The target was the distal membrane arm assembly complex 2-like protein from Stentor coeruleus.

Target sequence: MGAGCCMKMESKKPVMIVKAKEEKERAFADFQLYYKTNKGFMHQKIKPIFKQICKTGKYDSDIINLNFVNFQKARAEFLLQLIPYFHNIKILKLWKSSLGSEGIKTIAYDLGSLESLEVLSLEDNSLGPDGSMHLAGALEKLKKLRELWLHINDIGMIGAACIADALGGLKDLERLGLDENQMENKGALKIVTCVKELKNLKMLGLGYNMITEDACLNIVSMLGMLPLEKLILSGNAINEDSHSSMITLLPRTLIIF

Starting binder sequence: KKKERIIRKLRRQLFYLEENPVDDLEELKEYMEVVAEEAKKQGIDSDEVLEEFEKMLEEFLEK

Computed backbone of the complex, before any changes:
Amino acid sequence: MGAGCCMKMESKKPVMIVKAKEEKERAFADFQLYYKTNKGFMHQKIKPIFKQICKTGKYDSDIINLNFVNFQKARAEFLLQLIPYFHNIKILKLWKSSLGSEGIKTIAYDLGSLESLEVLSLEDNSLGPDGSMHLAGALEKLKKLRELWLHINDIGMIGAACIADALGGLKDLERLGLDENQMENKGALKIVTCVKELKNLKMLGLGYNMITEDACLNIVSMLGMLPLEKLILSGNAINEDSHSSMITLLPRTLIIF
Amino acid sequence: KKKERIIRKLRRQLFYLEENPVDDLEELKEYMEVVAEEAKKQGIDSDEVLEEFEKMLEEFLEK
């Protein structure tokens, strides 16, 4: 005799799950049409990524390297189309990619959805204060971030405050590069105030930020509880007479003057 | 002044190379081309910039 179990199997998926699947299928069809329509305008680094996704519906690498691709103006749309397919990547490199404040604004919301991301490289993209504010909104969501490279972005004092607020929740952060961003004393002190509790932080780059000697002494004093391996202060207004005092305050940290 | 900023960008890249190990020789070559083109647009002798970078690179590789 059978098991006596009632085989009233409900194969109904919740309405949310069915609608989500239909939305993914329509988005993929739109993506394929977008590629077919626009492939003639795509950079040689971009086109193979689109091709792979069109074929398989996914991108199989942990790393996206788009350094030196020009994403100025409308070209940032190519990147916007790709980001939803980057959900498993760990490394995104966009060094000197001409994003500007408008480019980062275009992608920031989707950039924040990359929850697996461990390394974000955005050096030399002319983000400005406004671009930094949009980036900060994305950074708040990137909880697995270990490395953030933001050298040469014209972040400014106000942009530094926005970035700093987002950094306080990034508990896995190990390396932070903020050289040459015109942050000044207030911007740099705000950054340090928010990162001094990040117990995994190993490298902090603050070179060429128009920071005065007194502010650098405060920064060094505030970082004394971190296991910081390297602090870059080069290109700021530090008198050589102060070097030994700063070394004494951070005796296990290599300070670059 | 414009040349000094370009040279500083190159020096920074070499200094931070140990911290960003995913950069490789092809990427460094591509960066050199990008910087040389930037120098040309600014009216700077790109050969001078590349010579300075090669000297910095030789010093870096000696270690």
């Amino acid at each position: 005799m059978g098991a006596g179990c009632c085989m009233k199997m409900e194969s109904k998926k919740p309405v949310m799950i069915v609608k989500a699947k239909e939305e993914k299928e329509r988005a993929f069809a739109d993506f394929q049409l977008y590629y077919k329509t626009n492939k003639g305008f795509m950079h040689q680094k971009i086109k193979p990524i689109f091709k792979q996704i069109c074929k398989t519906g996914k991108y199989d690498s942990d790393i996206i390297n788009l350094n030196f691709v020009n994403f100025q103006k409308a070209r940032a749309e190519f990147l916007l189309q790709l980001i939803p397919y980057f959900h498993n990547i760990k490394i995104l490199k966009l060094w000197k990619s001409s994003l500007g404040s408008e480019g980062i604004k275009t992608i920031a919301y989707d950039l924040g959805s990359l929850e697996s991301l461990e390394v974000l490289s955005l050096e030399d993209n002319s983000l400005g204060p406004d671009g930094s504010m949009h980036l900060a909104g994305a950074l708040e969501k990137l909880k697995k971030l270990r490395e953030l490279w933001l050298h040469i972005n014209d972040i400014g004092m106000i942009g530094a405050a926005c970035i700093a607020d987002a950094l306080g929740g990034l508990k896995d952060l190990e390396r932070l590069g903020l050289d040459e961003n015109q942050m000044e004393n207030k911007g740099a002190l705000k950054i340090v105030t928010c990162v001094k509790e990040l117990k995994n932080l190993k490298m902090l780059g603050l070179g060429y930020n128009m920071i005065t000697e007194d502010a650098c002494l405060n920064i060094v004093s505030m970082l004394g509880m971190l296991p910081l391996e390297k602090l870059i202060l080069s290109g700021n207004a530090i008198n050589e007479d102060s070097h030994s005092s700063m070394i004494t305050l951070l005796p296990r940290t290599l300070i670059i003057f | 002044k414009k040349k000094e900023r370009i040279i500083r960008k190159l020096r920074r890249q070499l200094f931070y190379l140990e911290e960003n190990p995913v950069d490789d020789l092809e990427e460094l070559k591509e960066y050199m081309e990008v910087v040389a083109e930037e120098a040309k647009k600014q009216g700077i002798d790109s050969d001078e910039v590349l010579e300075e970078f090669e000297k910095m690179l030789e010093e870096f590789l000696e270690k």

All structures and all verdicts on binding were computed, not measured.

## Step 1: Glu19Asp

Glu19, in the binder's first helix, lay against target Trp149 and formed salt bridges with Arg175 and Lys230. Computed binding was essentially unchanged by Glu19Asp, and the starting design remained the reference. The shorter aspartate retained only the Lys230 bridge, suggesting that the other two contacts contributed little.

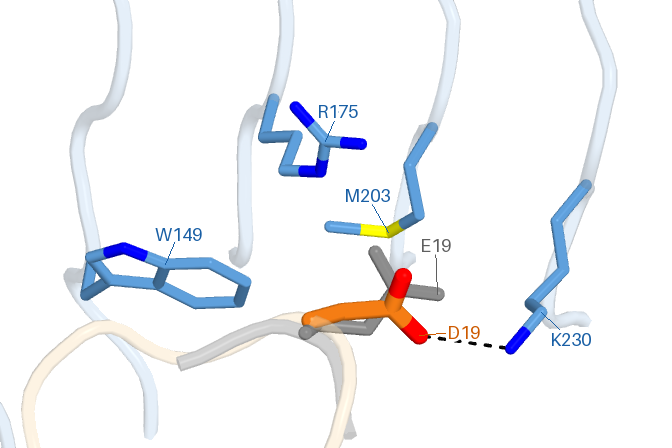
Glu19Asp, with the old side chain gray, the new one orange and target residues Trp149, Arg175, Met203 and Lys230 blue. Dashes in these pictures mark polar contacts in a single prediction; the text goes by what most predictions agree on, which may be fewer bonds.

## Step 2: Tyr16Leu and Glu30Gln

Binder Tyr16, in the first helix, touched target Trp149, His151, Met203 and Ile232 and hydrogen-bonded to Asp179. Glu30, in the second, paired with target Lys45 and rested on Phe68. With Tyr16Leu and Glu30Gln, the design ranked far lower and was dropped. It could not be placed reliably on the target; losing the phenol ring, the negative charge or both may have been responsible.

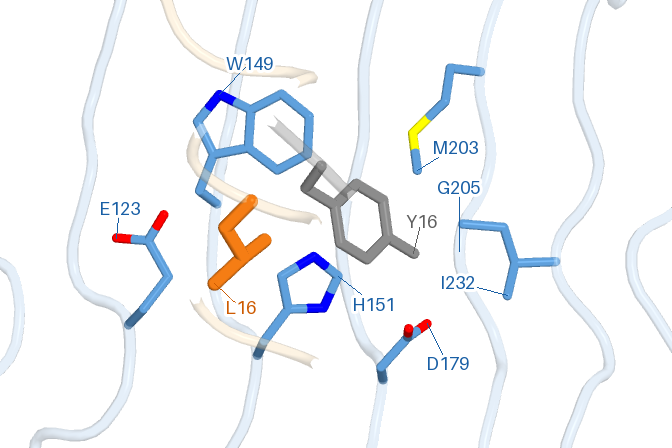
Tyr16Leu amid target Trp149, His151, Asp179, Met203 and Ile232.

## Step 3: Tyr16Arg and Tyr31Met

Tyr16Arg altered the same site, while Tyr31Met replaced a second-helix ring that lay against target Phe68 and Trp95. The result was a poorer predicted binder and was set aside. Its position on the target was uncertain. Flexible chains plausibly fitted these aromatic surfaces less well than flat rings, though the two effects could not be separated.

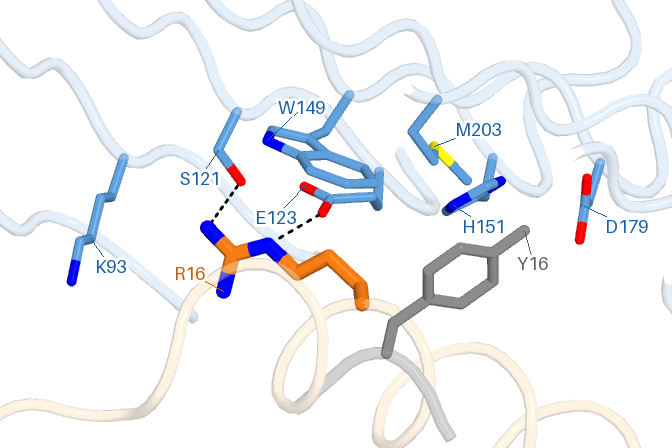
Tyr16Arg near target Glu123, Trp149, His151 and Asp179.

## Step 4: Arg8His and Lys9His

In the first helix, Arg8 bridged to target Glu180 and touched Tyr208, while Lys9 lay on Ile152, near the like charge of Lys96. Computed binding fell sharply with Arg8His and Lys9His, and the reference stood. No dependable arrangement emerged. Histidine is shorter and mostly neutral, so the pair probably complemented this largely acidic region poorly.

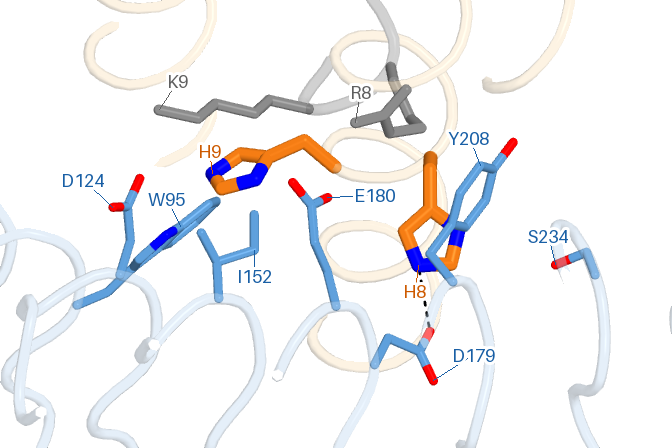
Arg8His and Lys9His beside target Asp124, Ile152, Glu180 and Tyr208.

## Step 5: Tyr16His

Tyr16His, made alone, put a smaller ring where tyrosine had spanned target Trp149, Met203 and Ile232 and bonded to Asp179. The design ranked lower and was discarded. Its docking was unresolved, but the single change suggested that tyrosine's size, hydroxyl or both mattered.

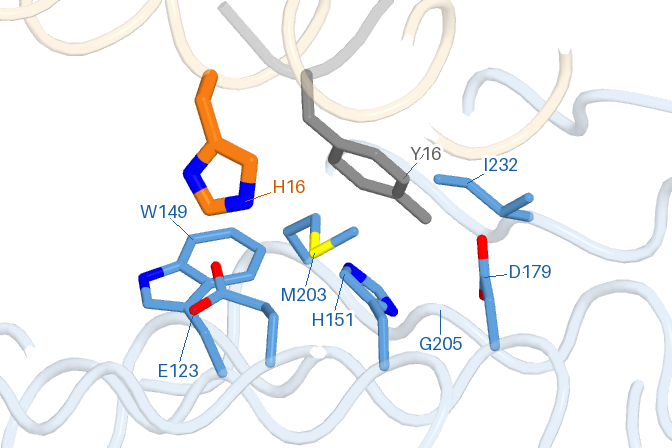
Tyr16His among target Trp149, His151, Asp179 and Met203.

## Step 6: Arg8Gln and Glu27Asn

Arg8Gln removed the binder's charge facing target Glu180. Glu27Asn neutralized a second-helix residue that had paired with target Lys93 and hydrogen-bonded to Asn67. This was a much poorer predicted binder and went no further. The model gave no trustworthy complex, perhaps because neutral amides could replace neither salt bridge.

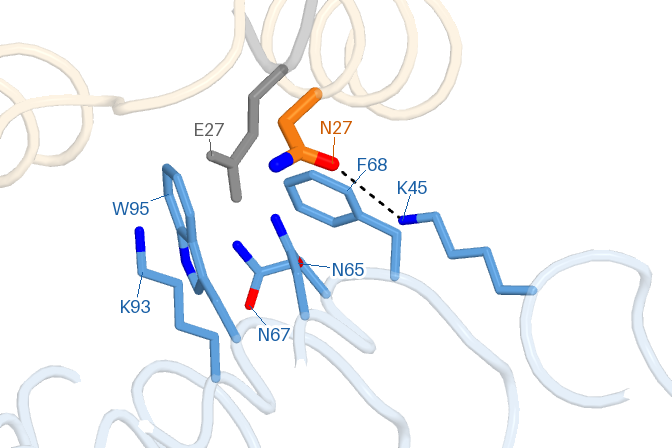
Glu27Asn near target Asn65, Asn67, Lys93 and Trp95.

## Step 7: Glu27Asp

Glu27Asp shortened the side chain facing target Asn67 and Lys93 while preserving its charge. Computed binding went up, and this design became the reference. Asp27 kept both interactions, added a hydrogen bond to Asn65 and touched Trp95; binder Phe15 also met target Lys230. The shorter acid apparently fitted this polar patch more closely.

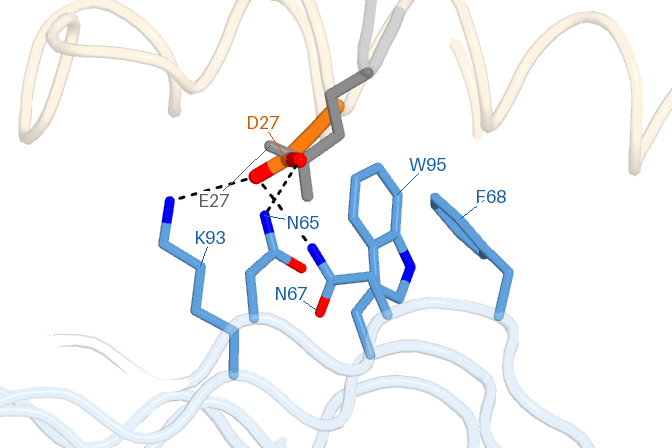
Glu27Asp with target Asn65, Asn67, Lys93 and Trp95.

## Step 8: Pro21Thr and Val22Ser

In the loop after the binder's first helix, Pro21 had no lasting target contact and Val22 only grazed Lys93. The design carrying Pro21Thr and Val22Ser ranked higher and took over as the reference. Thr21 hydrogen-bonded to target Glu147 through side chain and backbone, while Ser22 lay against Ile91 and made a backbone hydrogen bond to Lys93. Together these contacts seemingly outweighed the loss of the Asp27 bond to Asn67 and the Phe15 contact with Lys230.

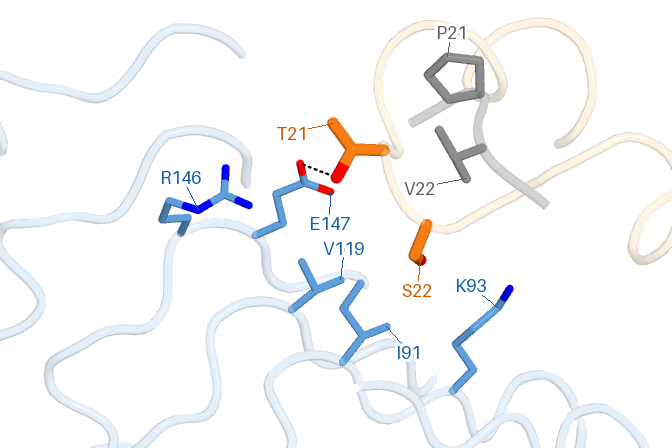
Pro21Thr and Val22Ser near target Ile91, Lys93 and Glu147, with the old binder laid onto the new pose.

## Step 9: Glu30Arg and Glu38Met

Glu30 and Glu38, along the second helix, formed salt bridges with target Lys45 and Lys96, respectively. Glu30Arg with Glu38Met sent computed binding far down, so neither was retained. The binder found no well-defined position. Reversing one charge and removing another probably spoiled the match to these lysines.

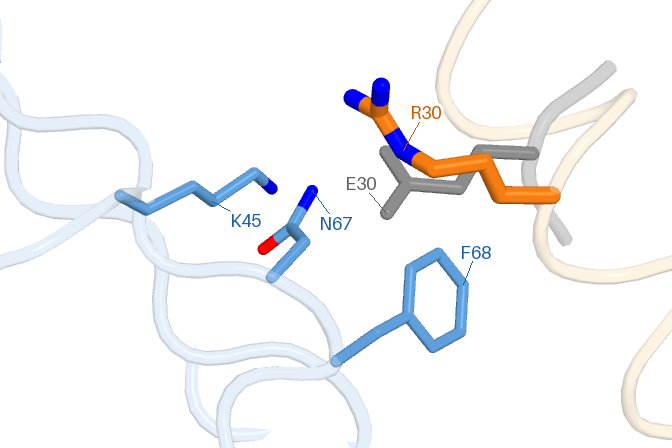
Glu30Arg beside target Lys45, Asn67 and Phe68.

## Step 10: Asp27Lys

Asp27Lys reversed the charge of a residue that bridged to target Lys93 and hydrogen-bonded to Asn65. The design ranked far below the reference and was rejected. Although its geometry was uncertain, repulsion from Lys93 was a likely cause, consistent with both acids having been accommodated here.

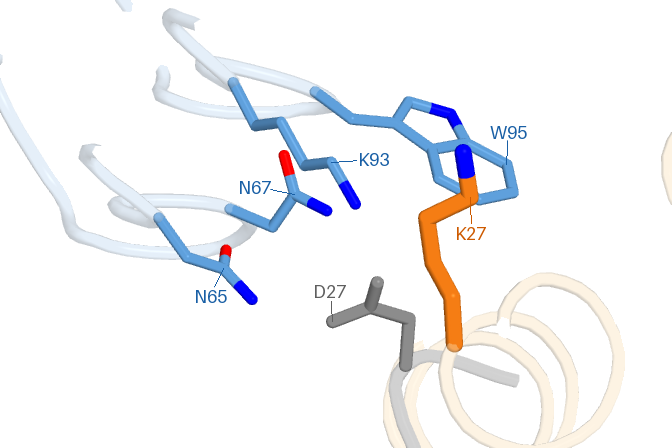
Asp27Lys near target Asn65, Asn67 and Lys93.

## Step 11: Gln13Ser and Lys29Leu

Gln13, in the first helix, touched target Trp95; Lys29, in the second, had no persistent partner. Gln13Ser and Lys29Leu produced a better predicted binder, which became the reference. Ser13 still touched Trp95, Leu29 made no regular contact, and binder Glu38 came near the like charge of target Asp124. These contacts did not explain the gain.

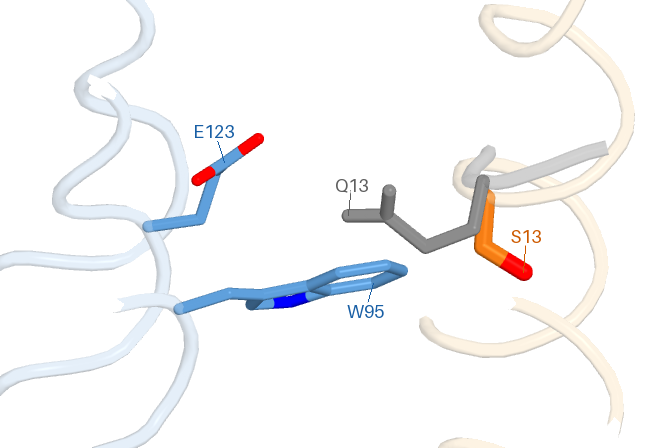
Gln13Ser beside target Trp95 and Glu123.

## Step 12: Lys9Glu

Binder Lys9 now formed a salt bridge with target Asp124, while still touching Ile152 and lying near Lys96. Computed binding went down with Lys9Glu, and lysine was kept. Glu9 still touched Ile152 but placed a negative charge beside Asp124. Pairing with that acid apparently mattered more than avoiding Lys96.

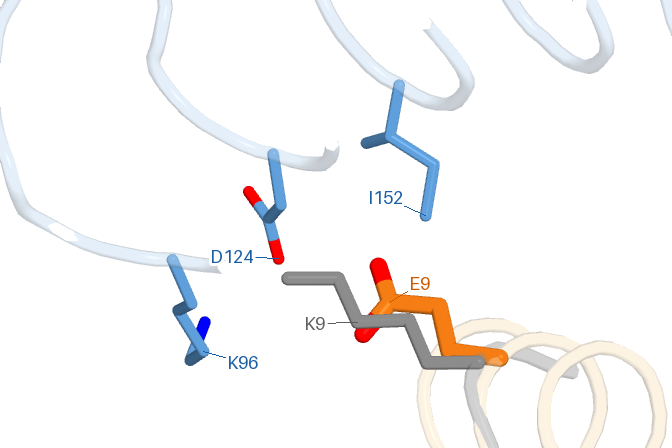
Lys9Glu with target Lys96, Asp124 and Ile152.

## Step 13: Arg8Lys and Tyr16Phe

Arg8Lys preserved the charge facing target Glu180 and Tyr208, while Tyr16Phe deleted the hydroxyl that bonded to Asp179. The pair ranked far lower and was not adopted. Lys8 had no stable contact, and Phe16 touched His151, Ile152 and Asp179 but lost the hydrogen bond along with Trp149, Met203 and Ile232. Binder Arg5 also lost its Glu180 bridge. New hydrogen bonds elsewhere apparently could not offset this loosening of the first helix.

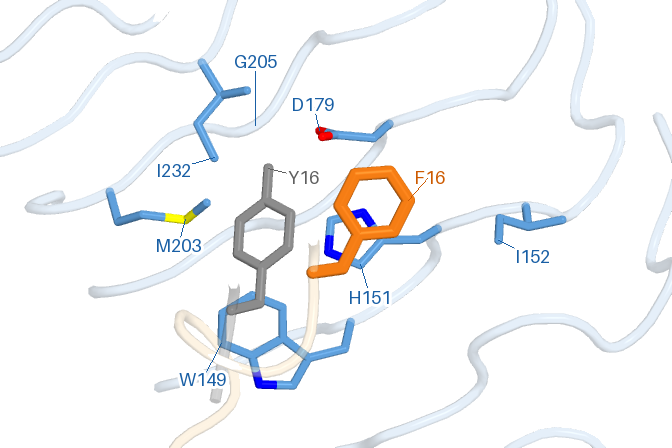
Tyr16Phe among target Trp149, His151, Ile152 and Asp179.

## Step 14: Lys9Glu and Phe15Tyr

Lys9Glu again replaced the partner of target Asp124, now alongside Phe15Tyr, at a first-helix ring resting on target Ile232 and Ile256. The design was a far poorer predicted binder, leaving the reference in place. Glu9 again faced Asp124, and Tyr15 touched only Ile256. The drop exceeded that of Lys9Glu alone, suggesting that a hydroxyl suited this nonpolar patch poorly.

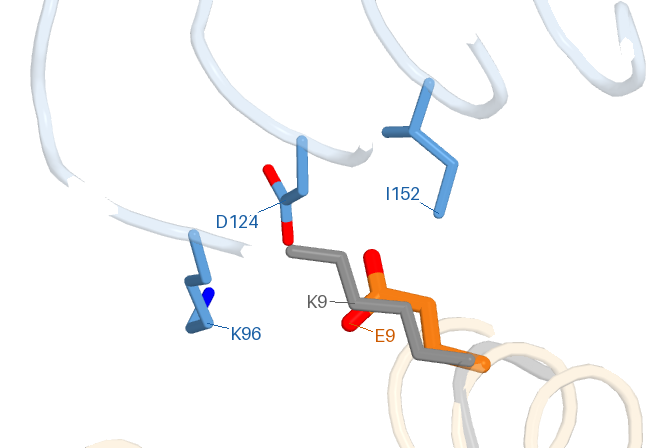
Lys9Glu near target Lys96, Asp124 and Ile152.

## Step 15: Arg12Ile and Asp24Thr

Arg12, in the first helix, bridged to target Asp179 and Glu180 and lay against His151 and Ile152; loop residue Asp24 had no consistent contact. With Arg12Ile and Asp24Thr, computed binding rose, giving a new reference. Ile12 touched all four of arginine's neighbors plus Tyr208, while Thr24 stayed unengaged. Binder Arg8 settled against Glu180, and Lys9 and Tyr31 against Asp124, though Glu19 lost Trp149 and Asp27 lost Asn65. Closer packing may have outweighed the two salt bridges, but neither change was tested alone.

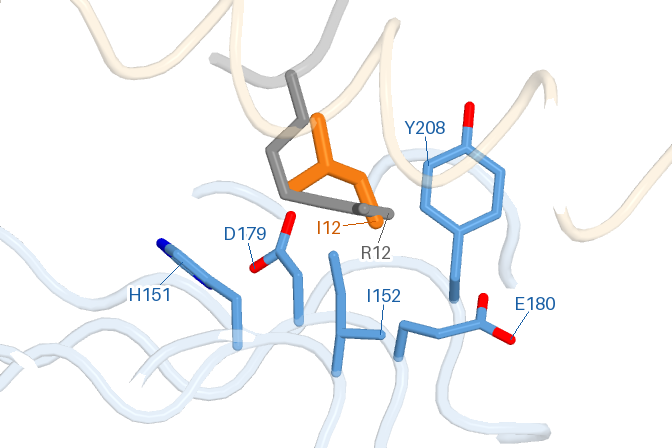
Arg12Ile amid target His151, Ile152, Asp179, Glu180 and Tyr208.

## Step 16: Asn20Ser and Ser46Ala

Loop residue Asn20 touched target Trp149, whereas Ser46, in the third helix, had no enduring contact. Asn20Ser with Ser46Ala ranked about level with the reference, which was retained. Ser20 still touched Trp149, Ala46 remained unengaged, and binder Tyr16 additionally met Gly205. Both positions seemed to tolerate a smaller residue.

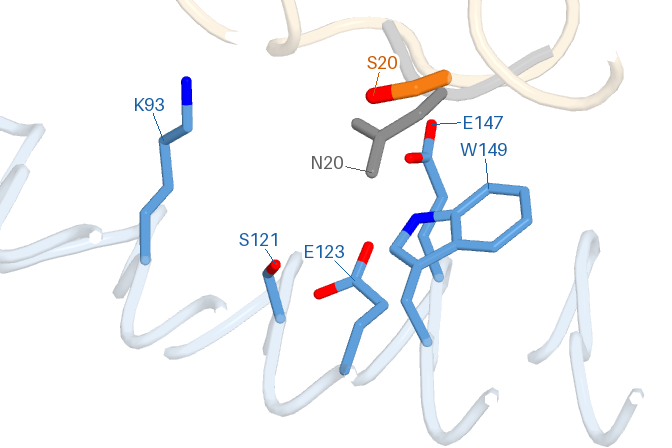
Asn20Ser near target Glu123, Glu147 and Trp149.

## The final design

The best design came from step 15 and carried Arg12Ile, Gln13Ser, Pro21Thr, Val22Ser, Asp24Thr, Glu27Asp and Lys29Leu. It ranked far above the start, with a confidently modelled interface.

Final binder sequence: KKKERIIRKLRISLFYLEENTSDTLEDLLEYMEVVAEEAKKQGIDSDEVLEEFEKMLEEFLEK

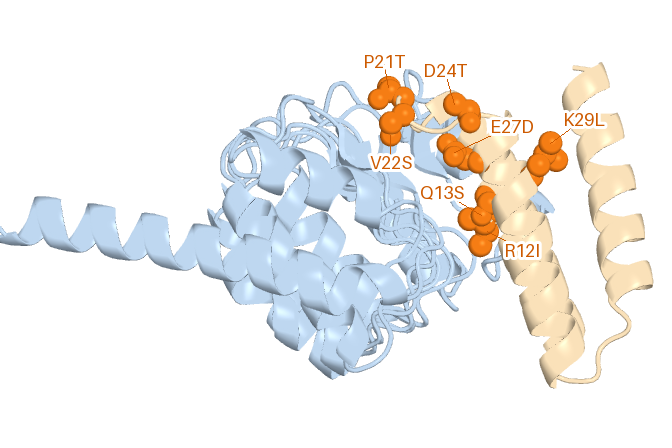
The final complex, with the target pale blue, the binder pale orange and side chains differing from the start as orange spheres.

## What the predictions favored

On the binder's first helix, the predictions favored Tyr16, packed among target Trp149, His151, Met203 and Ile232 and bonded to Asp179, with nonpolar Phe15 on Ile232 and Ile256. They also favored Arg8 facing Glu180 and Lys9 facing Asp124. Isoleucine suited position 12, and either acid served at 19. In the loop, small polar residues at 21 and 22 together engaged target Glu147 and Lys93.

On the second helix, the preferred design held Tyr31 and Val34 against target Phe68, with Glu30 and Glu38 opposite Lys45 and Lys96. Aspartate outranked glutamate at 27, although its contacts did not persist in the final model.

The clearest things to avoid were lysine at 27, glutamate at 9 and histidine at 16, each of which lowered computed binding alone. Replacing Arg8, Phe15, Glu30, Tyr31 or Glu38 also looked unfavorable, but that evidence came only from paired changes.